Engineer: The chemical problem at this site is that exposed strands offer backbone hydrogen bonds, with greasy side chains beside them and charged ones nearby, and a binder must replace water on all three. The target is carbamoyl-phosphate synthase (glutamine-hydrolyzing), or a domain of it, and the binder is a 63-residue miniprotein.

Target: MVDCGVKTNIIRCLLKRNVEVIRVPWDYDYNGLEFDGLFISNGPGDPDTCDAAVQNIRKAMVNEKLPIFGICMGNQLLSKAGGAKIYKLKYGHRSHNQPVRMVGTERCFITSQNHGYAVDNNTLSADWEPLFINMNDGSNEGIKHKRNPWFSAQFHPEAASGPTDTEFLFDEFVKLL

Starting binder: MLRLAFASKDGKTWDVWYDGEWVEVSRERFKELIREARRNGYAVVVMAEDYDPSEREEIKPDR

Predicted structure:
């Protein structure tokens, strides 16, 4: 039996929402394929070493109607593709109890996180805005494009161990497909 | 029906979950399978992540 843990749960989240999944390495140039949405997930620890992944996202962004959803590393790679910068957190966010607020709302979530880098909100261009903010330190926890169907979360909405349900983000992605 | 696919070890073929088992197909056959799924109304999502096809562990869809 083969078990990929976190990756398996992400795939299950998509498959149970009646989505067909093409899984590729982050440095594979998928832009030669026909597809209806792009999901960006886990990556190596330092997003600044992932230029191939960023370039492939930028190629996909030529289609401004293509839904793009990123989680964890995907938040950082999407933000870099949009021109933002990343910085290393002093201690990281590594727990199942990270409080996050959806910007512009009173909605708050307790989230599971495991990351050592964050998007620098001050480097987001005018076309992007923070979607989620960490309530402990004000760091970025997600971004959204103001016009195109591109959004992300730094936390893990697929994780079953969080105290609040954030799986609705997969529903939001599927609605856009 | 296509449910899940991976790039193969050599990067020239694809492993596709088809009719209860993994089947290796050419890139051109894989593109035909994508088109078939889309004609039947299924949304096709590329999931880009840090995995190595040469060290792939098999994942089986539940359905």
């Amino acid at each position: 039996m083969v078990d990929c843990g976190v990756k398996t749960n992400i795939i299950r989240c998509l498959l149970k929402r009646n989505v067909e999944v093409i899984r590729v390495p982050w440095d594979y140039d998928y832009n030669g394929l026909e597809f209806d949405g792009l999901f960006i997930s886990n990556g190596p620890g330092d997003p600044d070493t992932c230029d191939a992944a960023v370039q492939n996202i930028r190629k996909a962004m030529v289609n401004e109607k293509l839904p793009i959803f990123g989680i964890c590393m995907g938040n950082q790679l999407l933000s870099k593709a949009g021109g933002a910068k990343i910085y290393k957190l002093k201690y990281g966010h590594r727990s199942h109890n990270q409080p996050v607020r959806m910007v512009g709302t009173e909605r708050c979530f307790i989230t599971s996180q495991n990351h050592g880098y964050a998007v620098d909100n001050n480097t987001l261009s005018a076309d992007w805005e923070p979607l989620f903010i960490n309530m402990n330190d004000g760091s970025n926890e997600g971004i959204k494009h103001k016009r195109n169907p591109w959004f992300s979360a730094q936390f893990h909405p697929e994780a079953a161990s969080g105290p609040t349900d954030t799986e609705f983000l997969f529903d939001e992605f599927v609605k856009l497909l | 029906m296509l449910r899940l696919a991976f790039a193969s070890k050599d990067g020239k073929t694809w492993d596709v979950w088809y009719d209860g088992e993994w089947v290796e197909v050419s890139r051109e056959r894989f593109k035909e399978l994508i088109r078939e799924a889309r004609r039947n109304g299924y949304a096709v999502v590329v999931m880009a992540e840090d995995y190595d096809p040469s060290e792939r562990e098999e994942i089986k869809p539940d359905r």

Analyst: Every structure and outcome here is computed, and none is measured. At the start, the binder's first strand pairs with target Val21 and Arg23. Its fourth runs between two target segments, Glu20 to Trp26 and Asp36 to Ser41, while its helix faces target Ile22 and Glu34. Each mutant is compared with the reference, the best design so far.

Engineer: Is p.Glu49Asp bad news for binding?

Analyst: No, it is predicted to be good news, and the mutant becomes the reference. Both acids, on the binder's fourth strand, form a salt bridge with target Arg23 and backbone bonds with target Val24 and Trp26. The gains lie elsewhere: binder Asp50 pairs with target Lys7, and binder Ala7 packs against target Val24. The shorter side chain may let its surroundings settle closer.

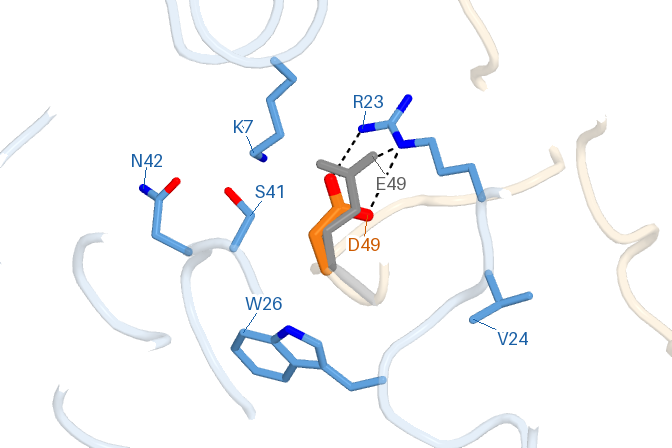
Binder p.Glu49Asp, with the old side chain gray, the new one orange, and target residues including Lys7, Arg23 and Trp26 blue. Here and below, any dashes link polar atoms that lie close in one sampled model; the text follows the consensus of the predictions, so the two can differ.

Engineer: Is p.Trp14Phe + p.Tyr42Phe + p.Ala43Ser + p.Glu57Ser an upgrade?

Analyst: No, a predicted downgrade. On the binder's second strand, Trp14 covers target Ile22, Val24, Tyr28 and Leu33, whereas phenylalanine only grazes the last two. Loop positions 42 and 43 keep their contacts, and 57 has little to lose. Reduced nonpolar cover may be the cost, but no substitution is isolated.

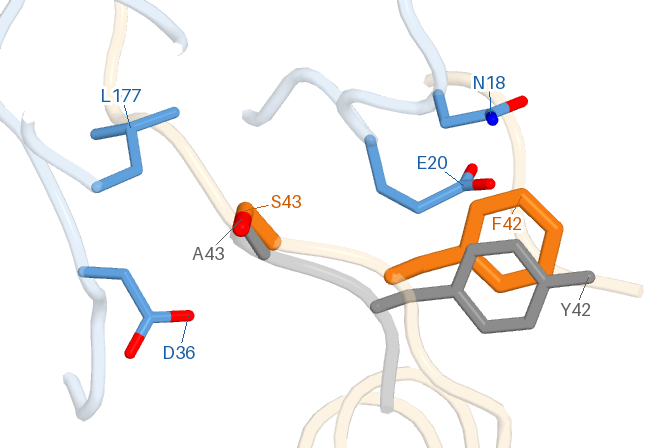
Binder p.Ala43Ser and p.Tyr42Phe beside target Asn18, Glu20, Asp36 and Leu177.

Engineer: With p.Gly11Leu + p.Phe30Leu, is binding tightened or loosened?

Analyst: Tightened, in the prediction, and both substitutions enter the reference. Binder Leu11 gives a loop a side chain that reaches target Pro25, and binder Leu2 now meets target Ile22. In the helix, Leu30 touches target Ile22 and Leu33 less than phenylalanine does. The new packing may outweigh that loss, though neither substitution can take the credit alone.

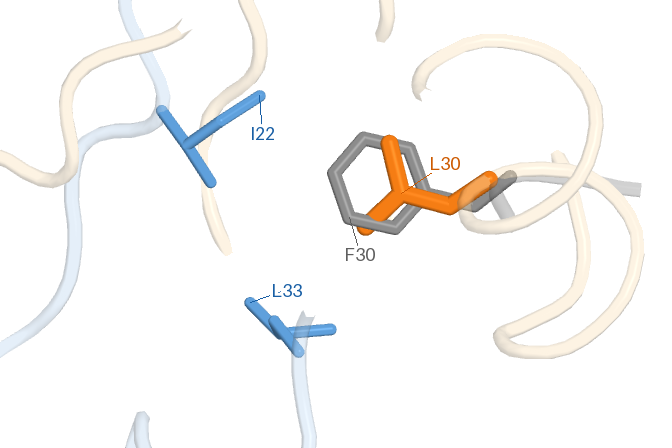
Binder p.Phe30Leu next to target Ile22 and Leu33.

Engineer: Does p.Val45Pro spell bad news?

Analyst: Yes, predicted binding is weaker. Proline keeps valine's packing against target Val19, Gly37, Phe173 and Leu177, but it has no amide hydrogen, and the backbone bond to target Glu20 disappears. Binder Val44 also loses its bond to target Gly37, so pairing seems to suffer on both sides of the fourth strand.

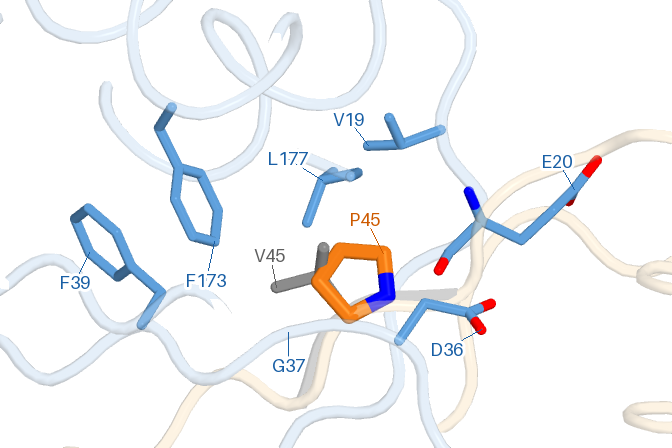
Binder p.Val45Pro among target Val19, Glu20, Gly37, Phe173 and Leu177.

Engineer: Would p.Ala5Pro be an upgrade?

Analyst: No, it is modelled as a large downgrade. Binder Ala5 makes backbone bonds with target Val21 and Arg23. Proline touches target Ile22 but gives up the Val21 bond, and binder Arg3 lets go of target Leu15. The first strand probably needs an amide hydrogen here too.

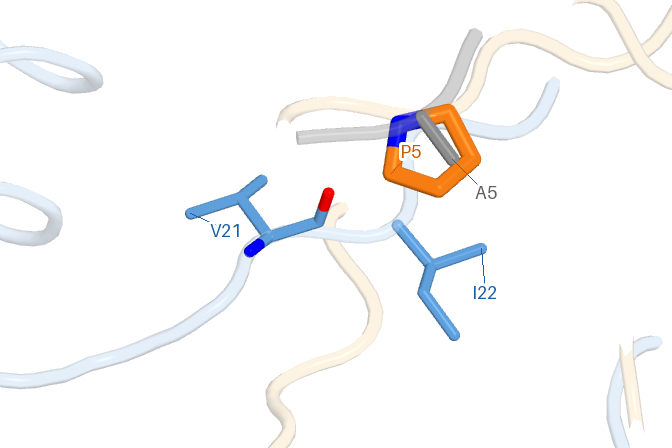
Binder p.Ala5Pro beside target Val21 and Ile22.

Engineer: Does p.Phe6Trp + p.Leu30Ile + p.Arg35Lys + p.Met47Lys tighten or loosen binding?

Analyst: It is predicted to loosen it greatly. Binder Met47 lies among target Ile10, Ile11, Val21 and Phe39. Lysine finds a hydrogen bond to target Ser41, but puts a positive charge in that greasy patch, close to target Arg23. That is a likely culprit, although binder position 6 also loses target Ile11, 30 loses its light contacts, and 35 loses its salt bridge to target Glu34.

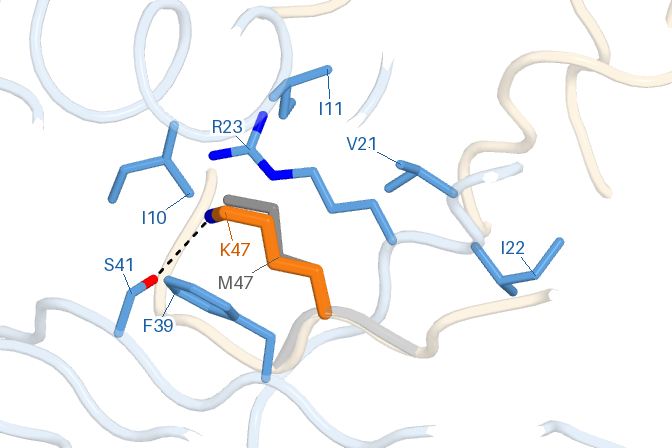
Binder p.Met47Lys amid target Ile10, Ile11, Arg23, Phe39 and Ser41.

Engineer: Is p.Arg27Leu + p.Met47Ile bad news?

Analyst: Neither good nor bad, by the prediction, so the reference stands. Binder Ile47 trades target Ile10 for Leu14 and keeps the other contacts, suggesting that this patch accepts another nonpolar shape. In the helix, Leu27 gives up arginine's hydrogen bond to target Tyr28 and only brushes that ring and target Leu33.

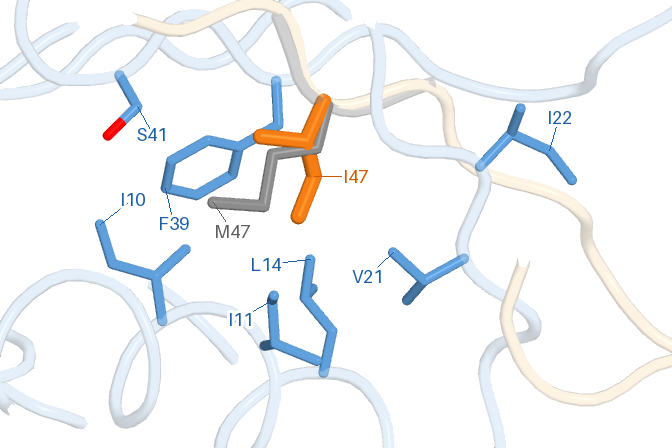
Binder p.Met47Ile among target Ile10, Ile11, Leu14, Val21 and Phe39.

Engineer: Does p.Ile34Leu + p.Val44Arg count as an upgrade?

Analyst: No, a steep predicted downgrade. Binder Ile34 and Val44 both rest on target Ile22. Leucine hardly reaches it, while arginine keeps the contact and adds a salt bridge to target Glu20. Binder Arg3, however, loses its packing on that same Glu20. A long, charged side chain may crowd this corner, but the two effects cannot be separated.

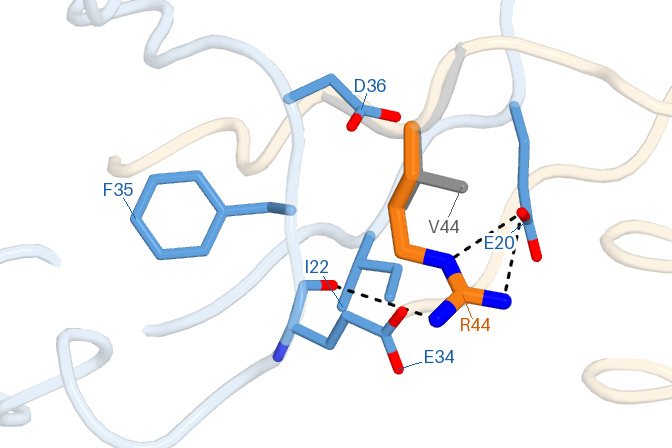
Binder p.Val44Arg near target Glu20, Ile22, Glu34 and Phe35.

Engineer: With p.Ala5Tyr + p.Tyr42His, is the hold tighter or looser?

Analyst: Looser, by the look of the prediction. Both new side chains hydrogen-bond to target Glu20, and position 5 keeps its strand pairing. Yet binder position 42 loses target Asn18, Leu2 loses target Ile22, and Arg3 loses target Leu15 packing. The bulky tyrosine may be displacing the start of the binder.

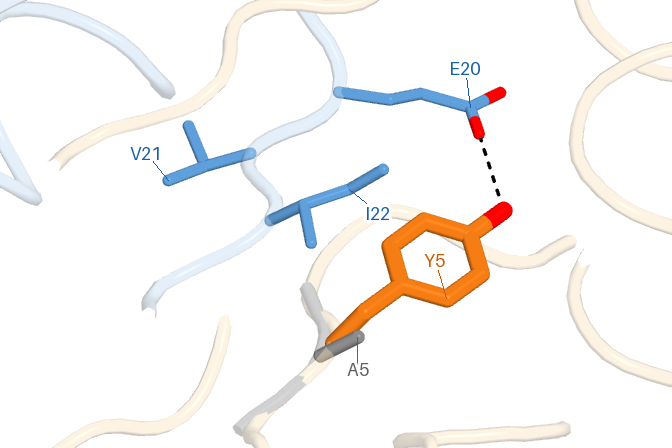
Binder p.Ala5Tyr against target Glu20, Val21 and Ile22.

Engineer: Is p.Leu2Asn bad news?

Analyst: Yes, expected binding falls. Binder Leu2 packs against target Ile22, whereas asparagine finds no stable partner, and binder Arg63 loses a salt bridge to target Glu20. A polar amide is presumably a poor cover for an isoleucine.

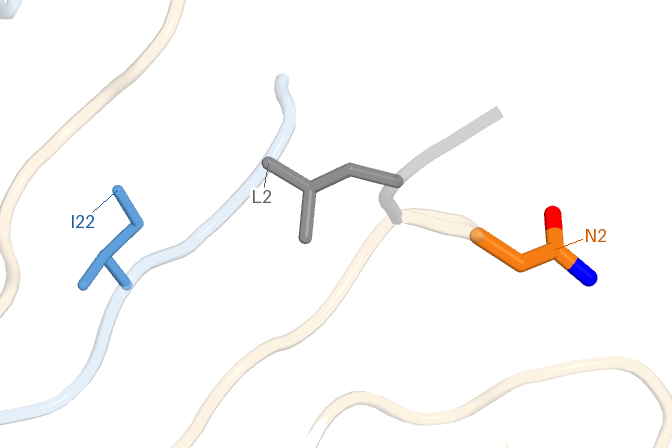
Binder p.Leu2Asn beside target Ile22.

Engineer: Is p.Val45Leu an upgrade?

Analyst: No, a downgrade in the model. Leucine keeps valine's backbone bonds and reaches target Leu14, Leu38 and Phe39, but leaves target Leu177. Binder Val44 again loses its bond to target Gly37. Valine's compact, branched shape suits a strand, and the longer side chain may push the pairing apart.

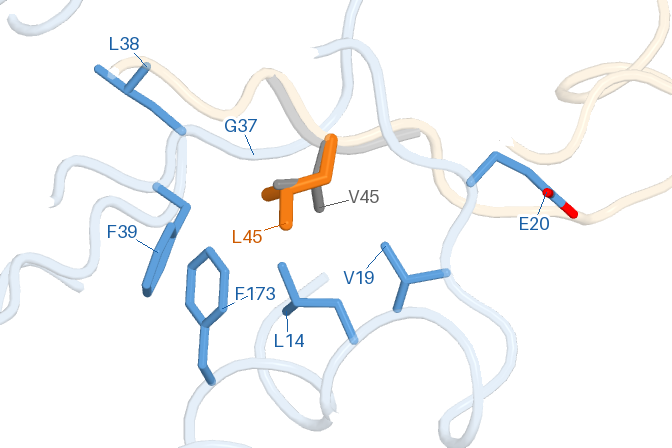
Binder p.Val45Leu among target Leu14, Val19, Leu38, Phe39 and Phe173.

Engineer: Is binding tightened or loosened by p.Arg38Lys + p.Met47Ile + p.Asp49Glu + p.Tyr51Phe?

Analyst: Sharply loosened, as computed. In the binder's helix, Arg38 bridges target Glu34 and Asp36, while lysine holds only Asp36. Binder Ile47 misses target Ile10 and Ile11, Glu49 undoes an earlier gain, and Phe51 keeps tyrosine's packing. Since Ile47 also appears in a neutral mutant, suspicion leans toward positions 38 and 49, or the combination.

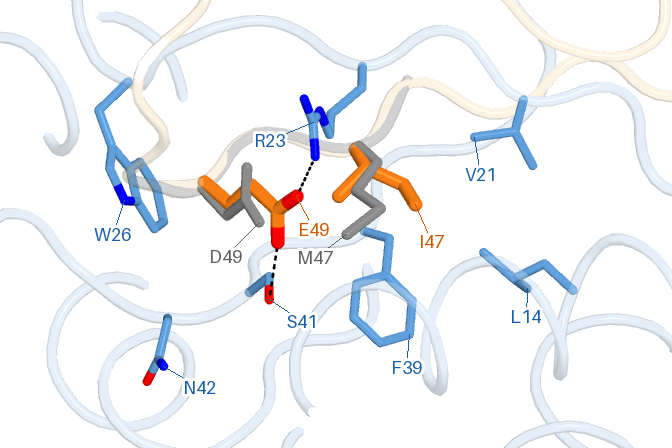
Binder p.Met47Ile and p.Asp49Glu with target Val21, Arg23, Trp26, Phe39 and Ser41.

Engineer: Is p.Trp14Phe + p.Arg35His + p.Val44Asn + p.Tyr51Glu bad news?

Analyst: Yes, the prediction is for weaker binding. Binder Asn44 leaves target Ile22, and Glu51 abandons tyrosine's packing along target Arg23, Val24 and Pro25. Binder His35 reduces the salt bridge with target Glu34 to a hydrogen bond, while Phe14 keeps target Ile22 but swaps Val24 and Tyr28 for Leu33. Lost nonpolar contact plausibly contributes, with the blame shared.

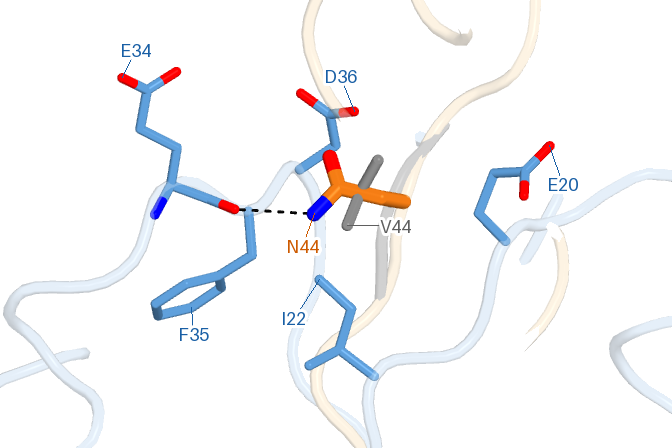
Binder p.Val44Asn near target Glu20, Ile22, Glu34 and Phe35.

Engineer: Would p.Leu2Phe + p.Leu4Lys + p.Arg38Met + p.Ile59Val be an upgrade?

Analyst: No, a severe predicted downgrade. None of the four new side chains keeps a lasting contact. Binder position 2 loses target Ile22, 4 loses target Ile11 and Val21, 38 loses both salt bridges, and 59 loses target Thr8 and Ile11. Even binder Met47 leaves target Ile11, suggesting a broad disruption that cannot be pinned on one change.

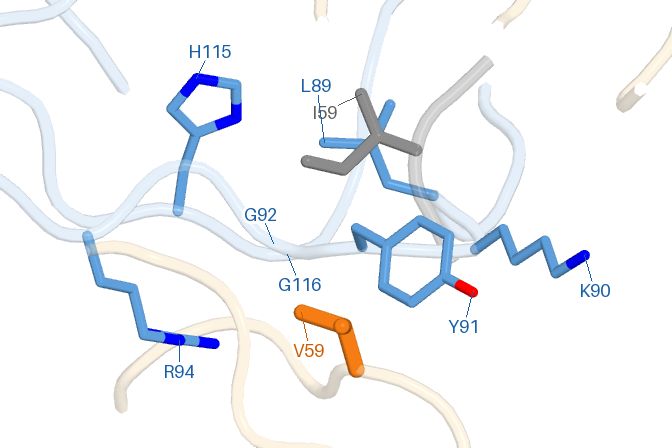
Binder p.Ile59Val, with the old binder laid onto the new pose, near target Leu89, Tyr91, Arg94 and His115.

Engineer: With p.Phe6Gln + p.Glu57Leu, does binding tighten or loosen?

Analyst: Seemingly neither, in the prediction, and the reference is unchanged. On the first strand, binder Gln6 loses phenylalanine's contact with target Ile11 but hydrogen-bonds to target Arg23. Binder Leu57 drops a hydrogen bond to target Thr8, while binder Asp49, Asp50 and Tyr51 each gain one. The exchanges may simply balance.

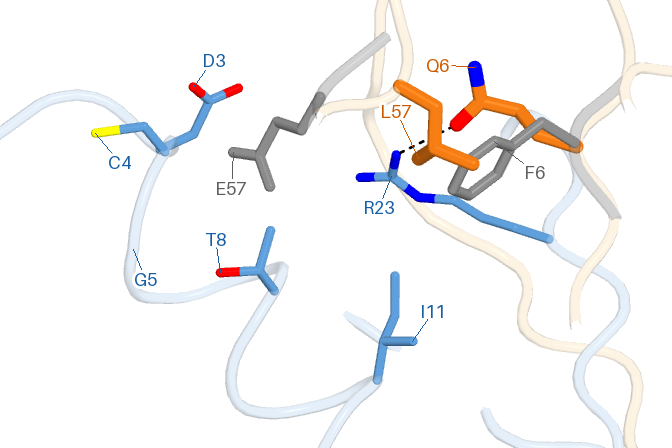
Binder p.Phe6Gln and p.Glu57Leu near target Thr8, Ile11 and Arg23.

Engineer: Is p.Glu57Asp bad news?

Analyst: No, it is predicted to be about neutral and is not kept. The shorter acid in this binder loop no longer reaches target Thr8, and binder Lys31 picks up target Leu33. The Thr8 hydrogen bond appears dispensable, perhaps because water serves as well.

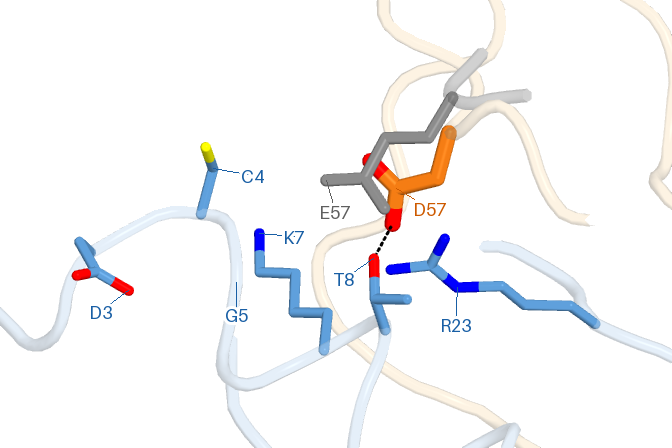
Binder p.Glu57Asp near target Cys4, Lys7, Thr8 and Arg23.

Engineer: Is p.Leu4Arg an upgrade?

Analyst: No, a large computed downgrade. Binder Leu4 packs against target Ile11 and Val21, which arginine only skims. Binder Ile59 also loses target Ile11, and Leu2 loses target Ile22. This lone substitution suggests that the patch needs a nonpolar partner, which fits the earlier mutant carrying lysine here.

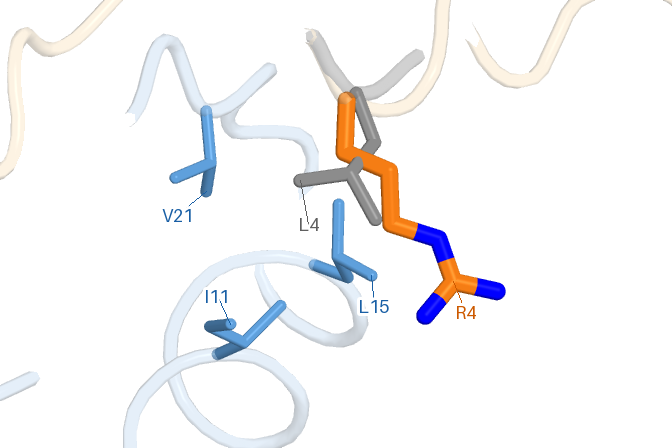
Binder p.Leu4Arg beside target Ile11, Leu15 and Val21.

Engineer: Does p.Ala7Leu + p.Trp14Phe + p.Arg27Phe + p.Ala43Pro tighten or loosen binding?

Analyst: It tightens predicted binding, and all four join the reference. Binder Leu7 keeps its backbone bond to target Arg23 and adds packing on target Pro25 and Tyr28. Binder Phe27 trades a hydrogen bond for packing on target Gly32 and Leu33. Binder Pro43 adds target Asp36 and retains the backbone bond to target Glu20, presumably through its carbonyl. Binder Phe14 now keeps tryptophan's contacts with target Ile22, Val24 and Tyr28, so its fit seems to depend on its neighbours. Broader nonpolar cover may explain the gain, but the credit is joint.

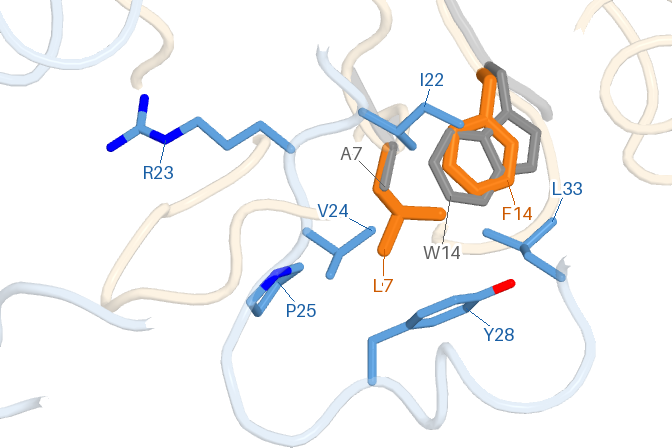
Binder p.Trp14Phe and p.Ala7Leu over target Ile22, Val24, Pro25, Tyr28 and Leu33.

Engineer: Is p.Arg3His + p.Leu4Pro + p.Leu7Gln + p.Glu57Lys bad news?

Analyst: Yes, very bad news for predicted binding. Binder His3 loses arginine's salt bridge to target Glu20 and its hydrogen bonds to target Leu15 and Val21. Binder Pro4 scarcely meets target Val21, Gln7 and Lys57 hold nothing steadily, and even unchanged Ala5 loses its backbone bonds. The first strand appears to peel away, though no single cause is isolated.

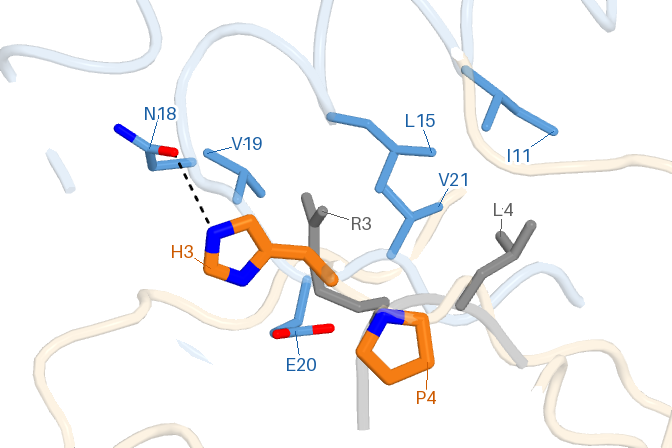
Binder p.Arg3His and p.Leu4Pro near target Ile11, Leu15, Glu20 and Val21.

Engineer: Which design comes out best overall?

Analyst: The one carrying p.Ala7Leu + p.Gly11Leu + p.Trp14Phe + p.Arg27Phe + p.Phe30Leu + p.Ala43Pro + p.Glu49Asp. It is predicted to bind far better than the start, with a confidently modelled interface.

Best binder: MLRLAFLSKDLKTFDVWYDGEWVEVSFERLKELIREARRNGYPVVVMADDYDPSEREEIKPDR

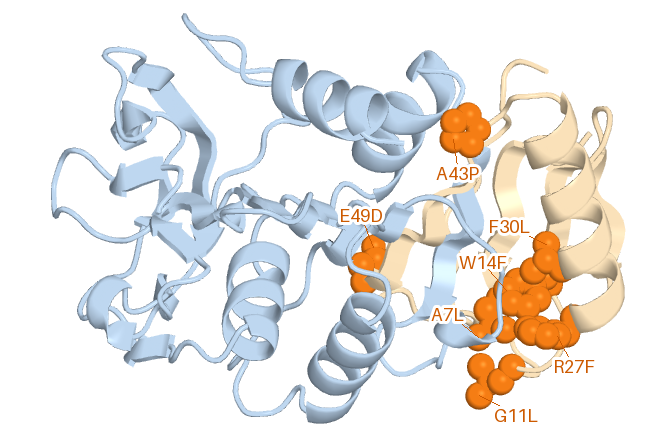
The whole final complex, with the target pale blue, the binder pale orange, and side chains that differ from the start as orange spheres.

Engineer: What does this target want from a binder?

Analyst: The predictions favor intact strand pairing through binder positions 3 to 7 and 44 to 49. They prefer alanine at 5, valine at 44 and 45, and aspartate over glutamate at 49. Nonpolar side chains are favored at binder 4 and 47, facing target Ile11 and Val21, and around target Ile22. Leu7, Phe14 and Phe27 are favored as a group, with Pro43, and they cover the target from Ile22 to Leu33.

The best design keeps binder Arg3 against target Glu20, and binder Arg35 and Arg38 against target Glu34 and Asp36, though these are only ever changed alongside other positions. Binder 57 looks tolerant. The predictions argue against proline at 5 or 45, extra bulk at 45, asparagine at 2 and positive charge at 4, and less directly against positive charge at 44 or 47.